Side-chain replacements in a minibinder for a bacterial acetyltransferase

One glutamate stands out at the target site: it sits in a loop and faces two arginines and a glutamate of the starting binder. The target is [ribosomal protein bS18]-alanine N-acetyltransferase from Pseudoalteromonas, and the binder is a 63-residue miniprotein with two helices and a C-terminal tail.

Target sequence: MATDLIVKLDQTYLHNLMAIEQQCHAFPMSEKLMASCLSGRYSAYGCLQSNALQGFYILEQVGPDYTLMDICVSPENQGKGLAKAMLTHLLGVVKAANGENVFLEVRQSNQAAIHLYTTFDFVETGVRKNYYPSESGREDAILMALSF

Starting binder: RAIFTSYPDFLRPFGKLFRKLAKKLGYDPADPGSPAARELERRRRRVYAHELRRARAPEPPRA

Predicted structure:
């Protein structure tokens, strides 16, 4: 099943995570910040095929509240349903832990991701004006949430 | 940036989220003292507390 292909990642995947992060985001997180997302209140999960990382997501937990901090599929593996598989897995993790809410923030321009989140029953809950850096200055963030 | 001055101001933009939650909980507006009604209010207050914490010192997600 899709969840059987997705595993929790530890520090040994740091450089693989950074490679995908840099391919997916014009303004990627730093290696130091990525390393901090592999422990504590953060967890990283990844799609592996023959020990090759194809994509990942990062989830923060604070009590029953979860935040999707990042989700990336490497360009050569896009269009294969991996983001959908990772979201399915993520919601399974939250549900199994008796989580109550999942929050996320996404660039207004990322309409494909917004559409995907909507198909998983996320709803828009607000806007943060000029939140993200962009080539032309700043870009709004759309706030979305799902409650179990 | 979402800034909320009070709980009633907060509820407005979260309406769709809480309507979906109310349906999942079996909330009936004709029975405002029910366990479902109390749980819905508890859940709304928790989302509010989360949003207040994020407004103070947010680290930007990249989702």
């Amino acid at each position: 099943m899709a969840t059987d292909l997705i595993v929790k990642l530890d520090q040994t995947y740091l450089h693989n995570l950074m490679a995908i992060e840099q391919q997916c985001h014009a303004f990627p997180m730093s290696e130091k910040l990525m390393a901090s997302c592999l422990s504590g209140r953060y967890s990283a999960y990844g799609c592996l095929q023959s020990n090759a990382l194809q994509g990942f997501y990062i989830l923060e937990q604070v009590g029953p509240d979860y935040t999707l901090m990042d989700i990336c599929v490497s360009p050569e593996n896009q269009g294969k349903g991996l983001a959908k598989a990772m979201l399915t897995h993520l919601l399974g993790v939250v549900k199994a832990a008796n989580g109550e809410n999942v929050f996320l923030e996404v660039r207004q321009s990322n309409q494909a991701a917004i559409h995907l989140y909507t198909t998983f029953d996320f709803v828009e809950t607000g806007v943060r004006k000029n939140y993200y850096p962009s080539e032309s200055g700043r870009e709004d963030a759309i706030l979305m949430a799902l409650s179990f | 940036r979402a800034i909320f001055t009070s709980y009633p101001d907060f509820l407005r933009p979260f309406g769709k989220l809480f309507r979906k939650l109310a349906k999942k909980l079996g909330y009936d507006p004709a029975d405002p003292g029910s366990p479902a009604a109390r749980e819905l209010e508890r859940r709304r207050r928790r989302v509010y507390a989360h949003e207040l914490r994020r407004a103070r010192a947010p680290e930007p997600p990249r989702a």

All structures and effects on binding described here come from a computational prediction, not from an experiment. Each variant is made from the parent sequence, meaning the best design so far, and is compared with it. Residues belong to the binder unless marked as the target's.

1. Problem: How does isoleucine in place of Phe14, in the first helix, fare? Solution: It scores level with the parent sequence, so Phe14 stays. Both side chains rest against target Thr125, and Ile14 adds a backbone hydrogen bond to it. Phe10 and Pro13 also gain contacts, while Arg53 loses its salt bridge to target Asp65. Either hydrophobic residue appears adequate here.

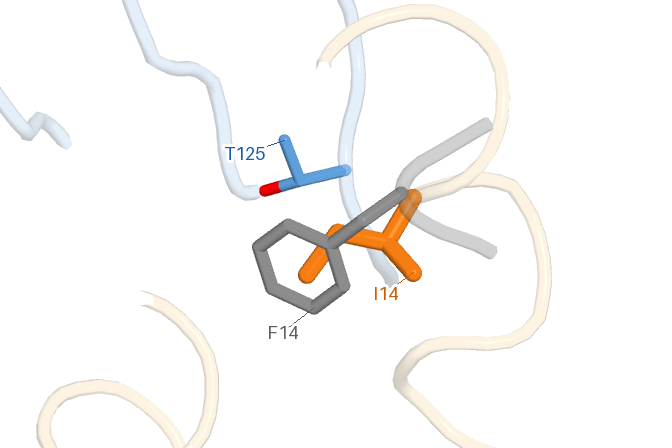
Isoleucine (orange) in place of Phe14 (gray), with target Thr125 (blue). The close-ups each come from a single predicted structure, whose polar contacts are dashed; the description keeps to bonds found in a majority of the models.

2. Problem: What follows from lysine in place of Arg46, in the second helix? Solution: The calculation disfavors it, and Arg46 is kept. Lysine still lies against target Pro64, but the salt bridges to target Asp65 from both this position and Arg53 disappear. Positive charge alone seems insufficient, perhaps because reaching the aspartate takes arginine's longer, broader guanidinium tip.

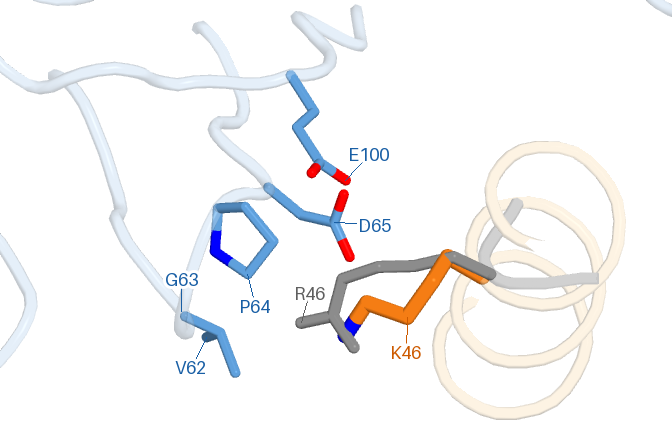
Lysine in place of Arg46, with target Pro64, Asp65 and Glu100.

3. Problem: How does leucine in place of Arg43, also in the second helix, compare? Solution: It scores far below the parent sequence and is dropped. Arg43 packs against target Glu100, pairs with its charge, and hydrogen-bonds to the backbone of target Glu100 and Phe148. With leucine, the binder cannot be placed reliably on the target. Leucine can make none of those polar bonds, which suggests that they anchor the helix.

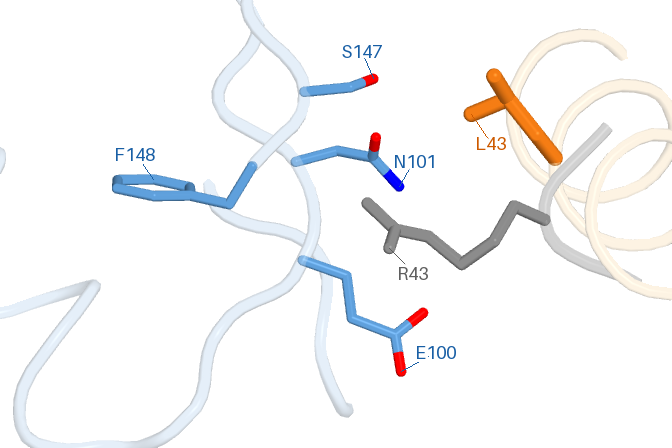
Leucine in place of Arg43, with target Glu100, Asn101, Ser147 and Phe148.

4. Problem: What is the effect of phenylalanine in place of Glu59, in the tail? Solution: This variant is superior by the score and becomes the parent sequence. Glutamate only grazes target Met69 and Tyr131, whereas the ring settles against target Met29, Leu33, Cys37 and Met69. That nonpolar, sulfur-rich patch probably suits an aromatic ring better than a carboxylate. Ala63 also gains packing against target Leu104 and Tyr117.

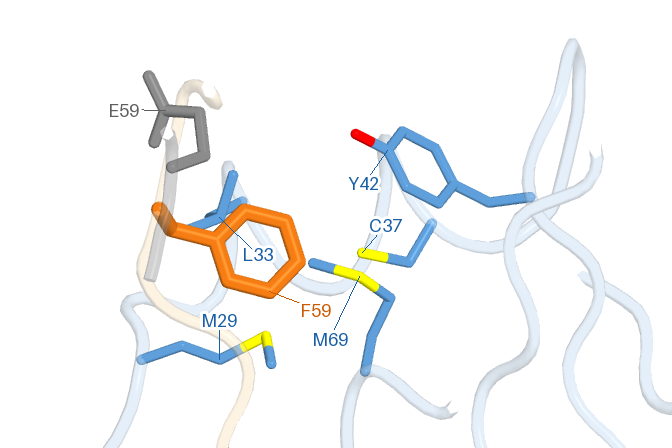
Phenylalanine in place of Glu59, with target Met29, Leu33, Cys37, Tyr42 and Met69.

5. Problem: What does glycine in place of Ala30, in the loop between the helices, do? Solution: The score is about the same, and Ala30 remains. Neither residue keeps a contact with the target, so there is apparently little to gain or lose by removing the methyl group.

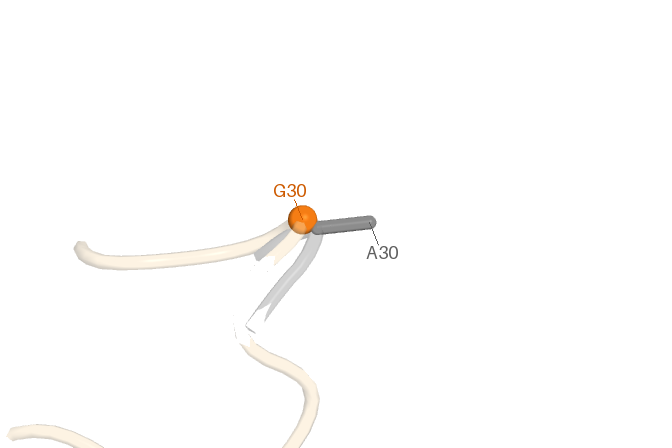
Glycine in place of Ala30, with no target residue near enough to draw.

6. Problem: How does isoleucine in place of Leu21, in the first helix, perform? Solution: The calculation has no clear preference, so Leu21 stays. Both isomers pack against target Ser147. Elsewhere, Arg53 and Arg54 gain salt bridges to target Glu60, and Arg53 approaches the similarly charged target Arg41. Salt bridges to target Asp121 and Glu105 are lost, so the changes may offset one another.

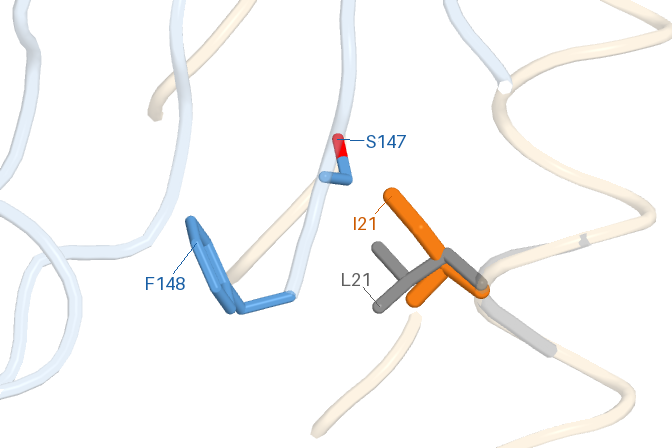
Isoleucine in place of Leu21, with target Ser147 and Phe148.

7. Problem: What comes of proline in place of Arg1, at the N-terminus? Solution: It roughly ties with the parent sequence and is not adopted. Arginine only brushes target Arg128 and Tyr131, and proline brushes just the former. Such marginal contact probably contributes little in either form.

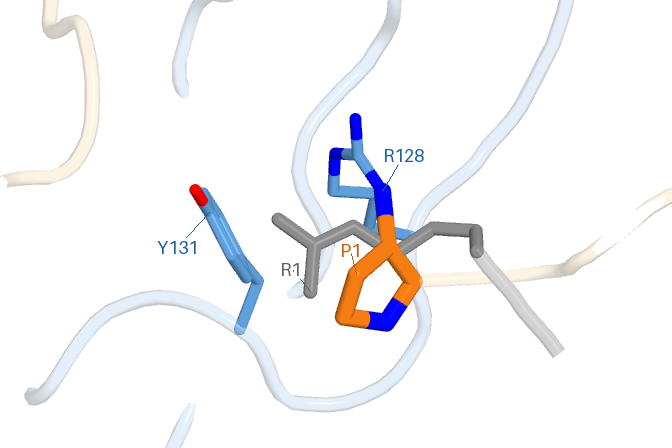
Proline in place of Arg1, with target Arg128 and Tyr131.

8. Problem: Where does valine in place of Arg54, in the second helix, stand? Solution: It is about equal by the score, and Arg54 is retained. Arginine forms a salt bridge with target Glu105 but also lies near the positive target Arg128, while valine makes no lasting contact. Removing an attraction and a repulsion together may explain the tie.

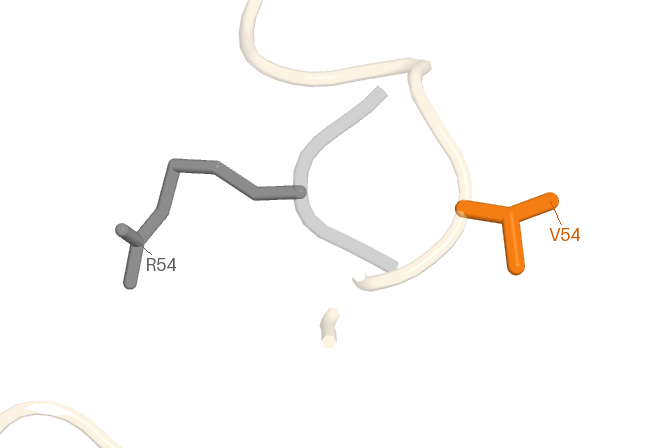
Valine in place of Arg54, with the old binder overlaid on the new pose and no target residue within drawing range.

9. Problem: What happens with glutamate in place of Ala57, in the tail? Solution: The calculation favors it, and Glu57 is carried forward. Alanine has no stable partner, but glutamate forms a salt bridge with target Arg41. The other contacts shift just as they do with Ile21, which gives no advantage, so the new charge pair is the likely source of the gain. It may also ease the repulsion between Arg53 and target Arg41.

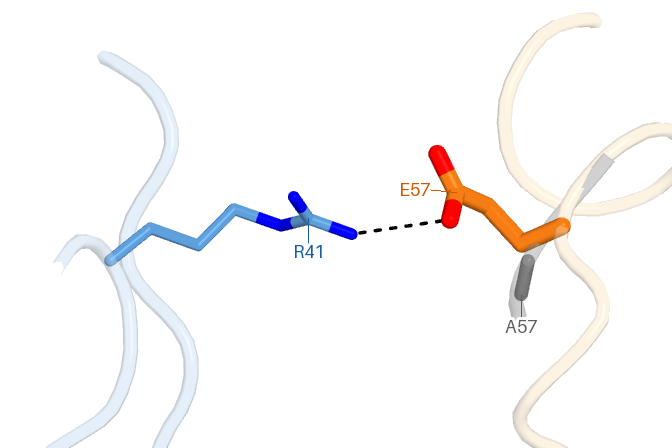
Glutamate in place of Ala57, with target Arg41.

10. Problem: How does proline in place of Ala2, in the N-terminal loop, fare? Solution: The score hardly moves, so Ala2 stays. Alanine's glancing contact with target Arg128 is lost, and proline makes no steady contact of its own. Neither that touch nor a stiffer backbone seems to matter much.

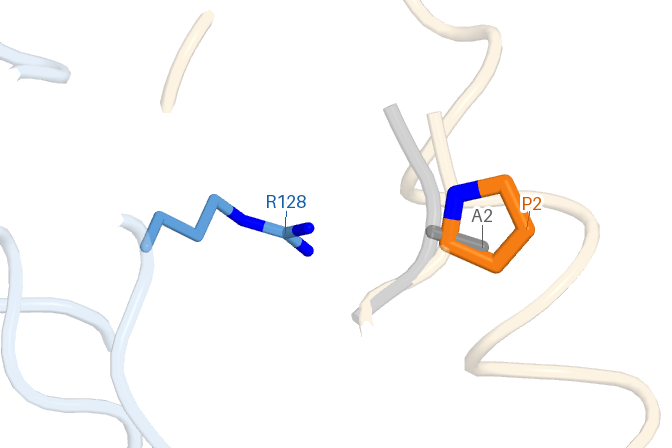
Proline in place of Ala2, with target Arg128.

11. Problem: What results from tyrosine in place of Arg62, near the tail's end? Solution: The variant is inferior by the score and is set aside. Arg62 forms a salt bridge with target Glu21, packs against target His25, Asp70 and Tyr132, and hydrogen-bonds to the backbone of target Phe27. Tyrosine keeps only the position's backbone hydrogen bond to target Met69. A rigid, neutral ring appears to be a poor substitute for a flexible cation in these acidic surroundings.

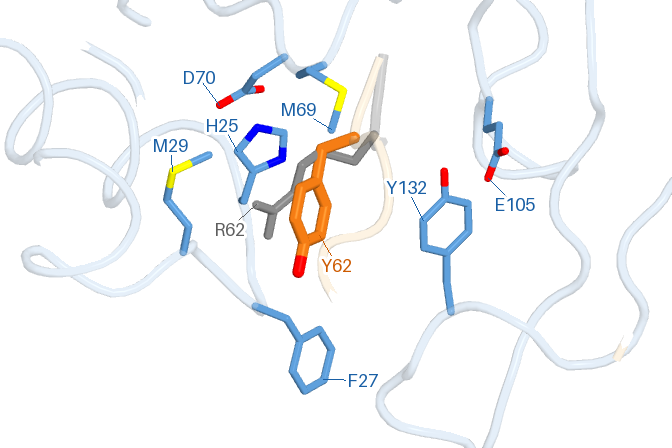
Tyrosine in place of Arg62, with target His25, Phe27, Met69, Asp70 and Tyr132.

12. Problem: How does valine in place of Ala63, the C-terminal residue, compare? Solution: The calculation strongly disfavors it, and Ala63 is kept. Alanine nestles against target Leu68, Leu104 and Tyr117, and its backbone hydrogen-bonds to target Glu105 and Tyr117. Valine holds none of these contacts, and the salt bridges of Glu51 and Glu57 go too. The branched side chain probably does not fit, displacing the tail.

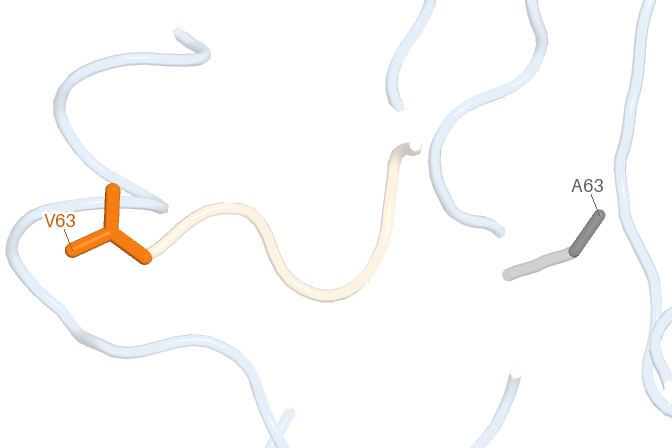
Valine in place of Ala63, with the old binder overlaid on the new pose and no target residue close enough to show.

13. Problem: What is the effect of glutamine in place of Ala49, in the second helix? Solution: It scores on a par with the parent sequence, which stays as it is. Neither residue engages the target consistently, so the added amide apparently finds no partner there.

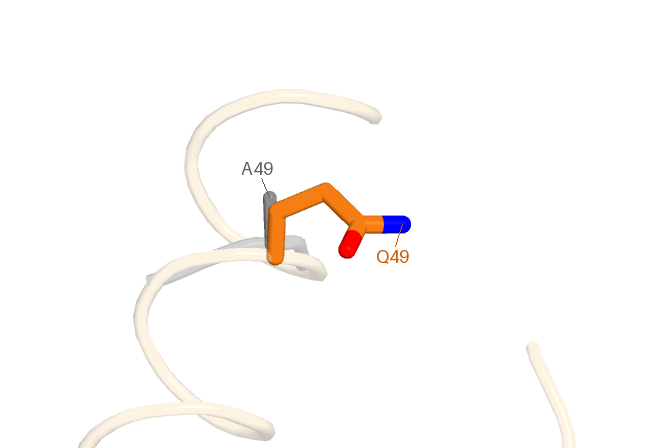
Glutamine in place of Ala49, with no target residue near enough to draw.

14. Problem: What follows from arginine in place of His50, in the second helix? Solution: It is neither favored nor disfavored, so His50 remains. Arginine preserves the packing against target Phe103 and adds contact with target Asp65 and a hydrogen bond to target Thr67. However, Glu51 loses its salt bridge to target Arg128, and Arg54 trades target Glu60 for target Glu105, close to that same arginine. The local gains may be cancelled by this reshuffling of charges.

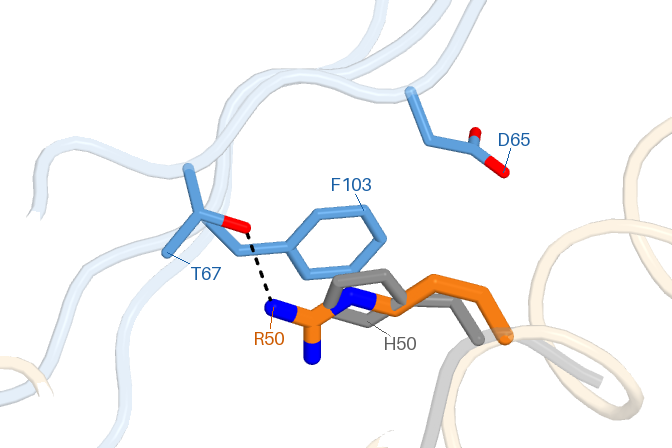
Arginine in place of His50, with target Asp65, Thr67 and Phe103.

15. Problem: How does histidine in place of Ala63, at the tail's tip, perform? Solution: It is far inferior by the score and is discarded. Histidine lies against target His25 and Asp70, giving up all of alanine's packing and backbone hydrogen bonds. Glu51 and Glu57 again lose their salt bridges. Since a polar ring and a nonpolar branch both leave alanine's pocket, size is the likely obstacle.

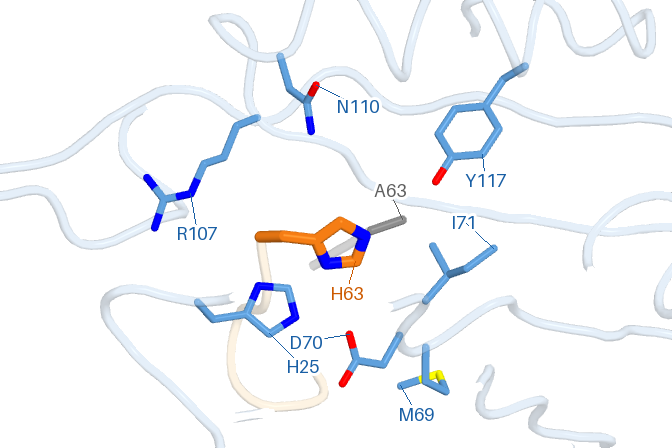
Histidine in place of Ala63, with the old binder overlaid on the new pose and target residues including His25, Asp70 and Tyr117.

16. Problem: What does isoleucine in place of Pro13, in the first helix, do? Solution: It scores above the parent sequence, and the replacement is kept. Proline skims target Glu124 and Thr125, and isoleucine skims only the latter, so local contacts do not explain the result. Ile3 gains packing against target Gly126 and Arg128. Removing proline may regularize the helix and help the N-terminal loop settle, though this is conjecture.

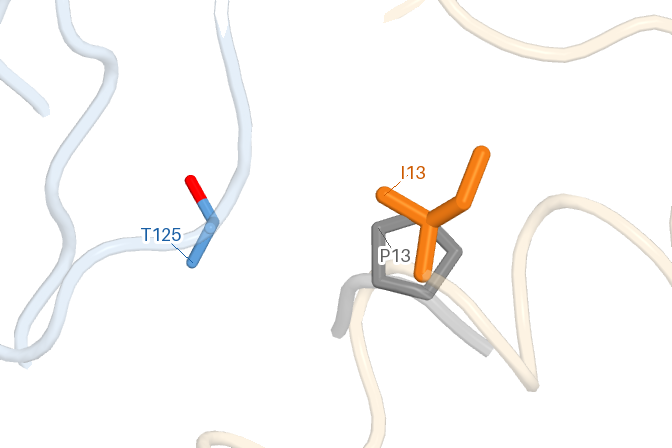
Isoleucine in place of Pro13, with target Thr125.

17. Problem: Where does valine in place of Ala2, in the N-terminal loop, stand? Solution: The two are about equal by the score, and Ala2 stays. Each makes only faint contact with target Arg128. Together with the proline variant, this suggests a tolerant position at the edge of the interface.

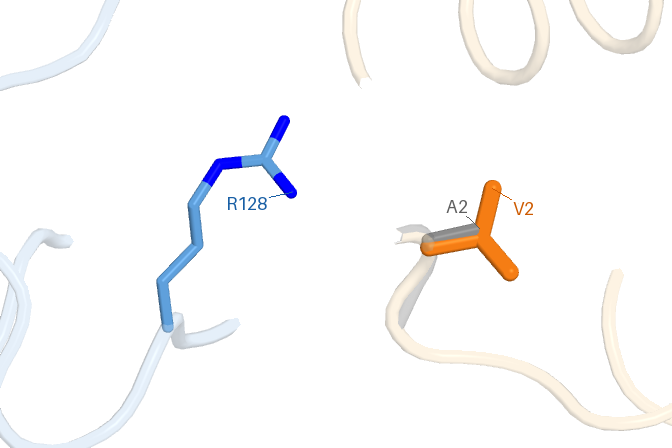
Valine in place of Ala2, with target Arg128.

The best design carries isoleucine in place of Pro13, glutamate in place of Ala57 and phenylalanine in place of Glu59. It scores far above the starting binder, and its interface is predicted with confidence.

Final binder: RAIFTSYPDFLRIFGKLFRKLAKKLGYDPADPGSPAARELERRRRRVYAHELRRAREPFPPRA

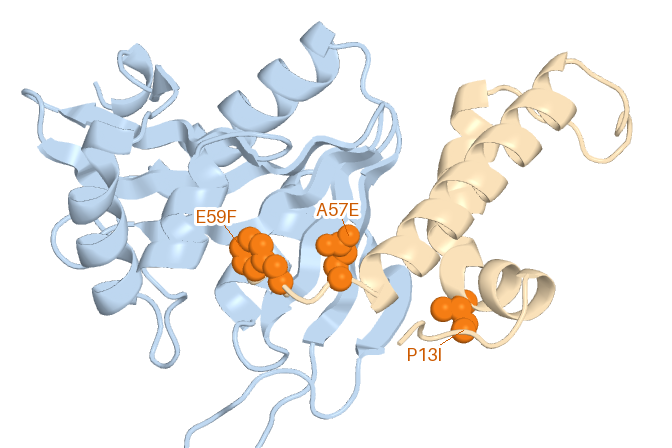
The final complex, with the target pale blue, the binder pale orange and the side chains that differ from the start as orange spheres.

The predictions favor a tail closely matched to the target. It has an acid at position 57 for target Arg41, and an aromatic ring at 59 for the patch around target Met29, Leu33 and Met69. Arginine at 62 reaches target Glu21, and a small alanine at 63 fits among target Leu68, Leu104 and Tyr117. In the second helix, the predictions favor arginines at 43 and 46, facing target Glu100 and Asp65. The first helix lays hydrophobic residues at 14, 17 and 21 against target strands, with isoleucine tolerated at 14 and 21 and preferred to proline at 13. Positions 1, 2, 30, 49, 50 and 54 accept the replacements tried without benefit. The changes to avoid, by the calculation, are lysine at 46, tyrosine at 62 and, above all, leucine at 43 or a side chain larger than alanine at 63.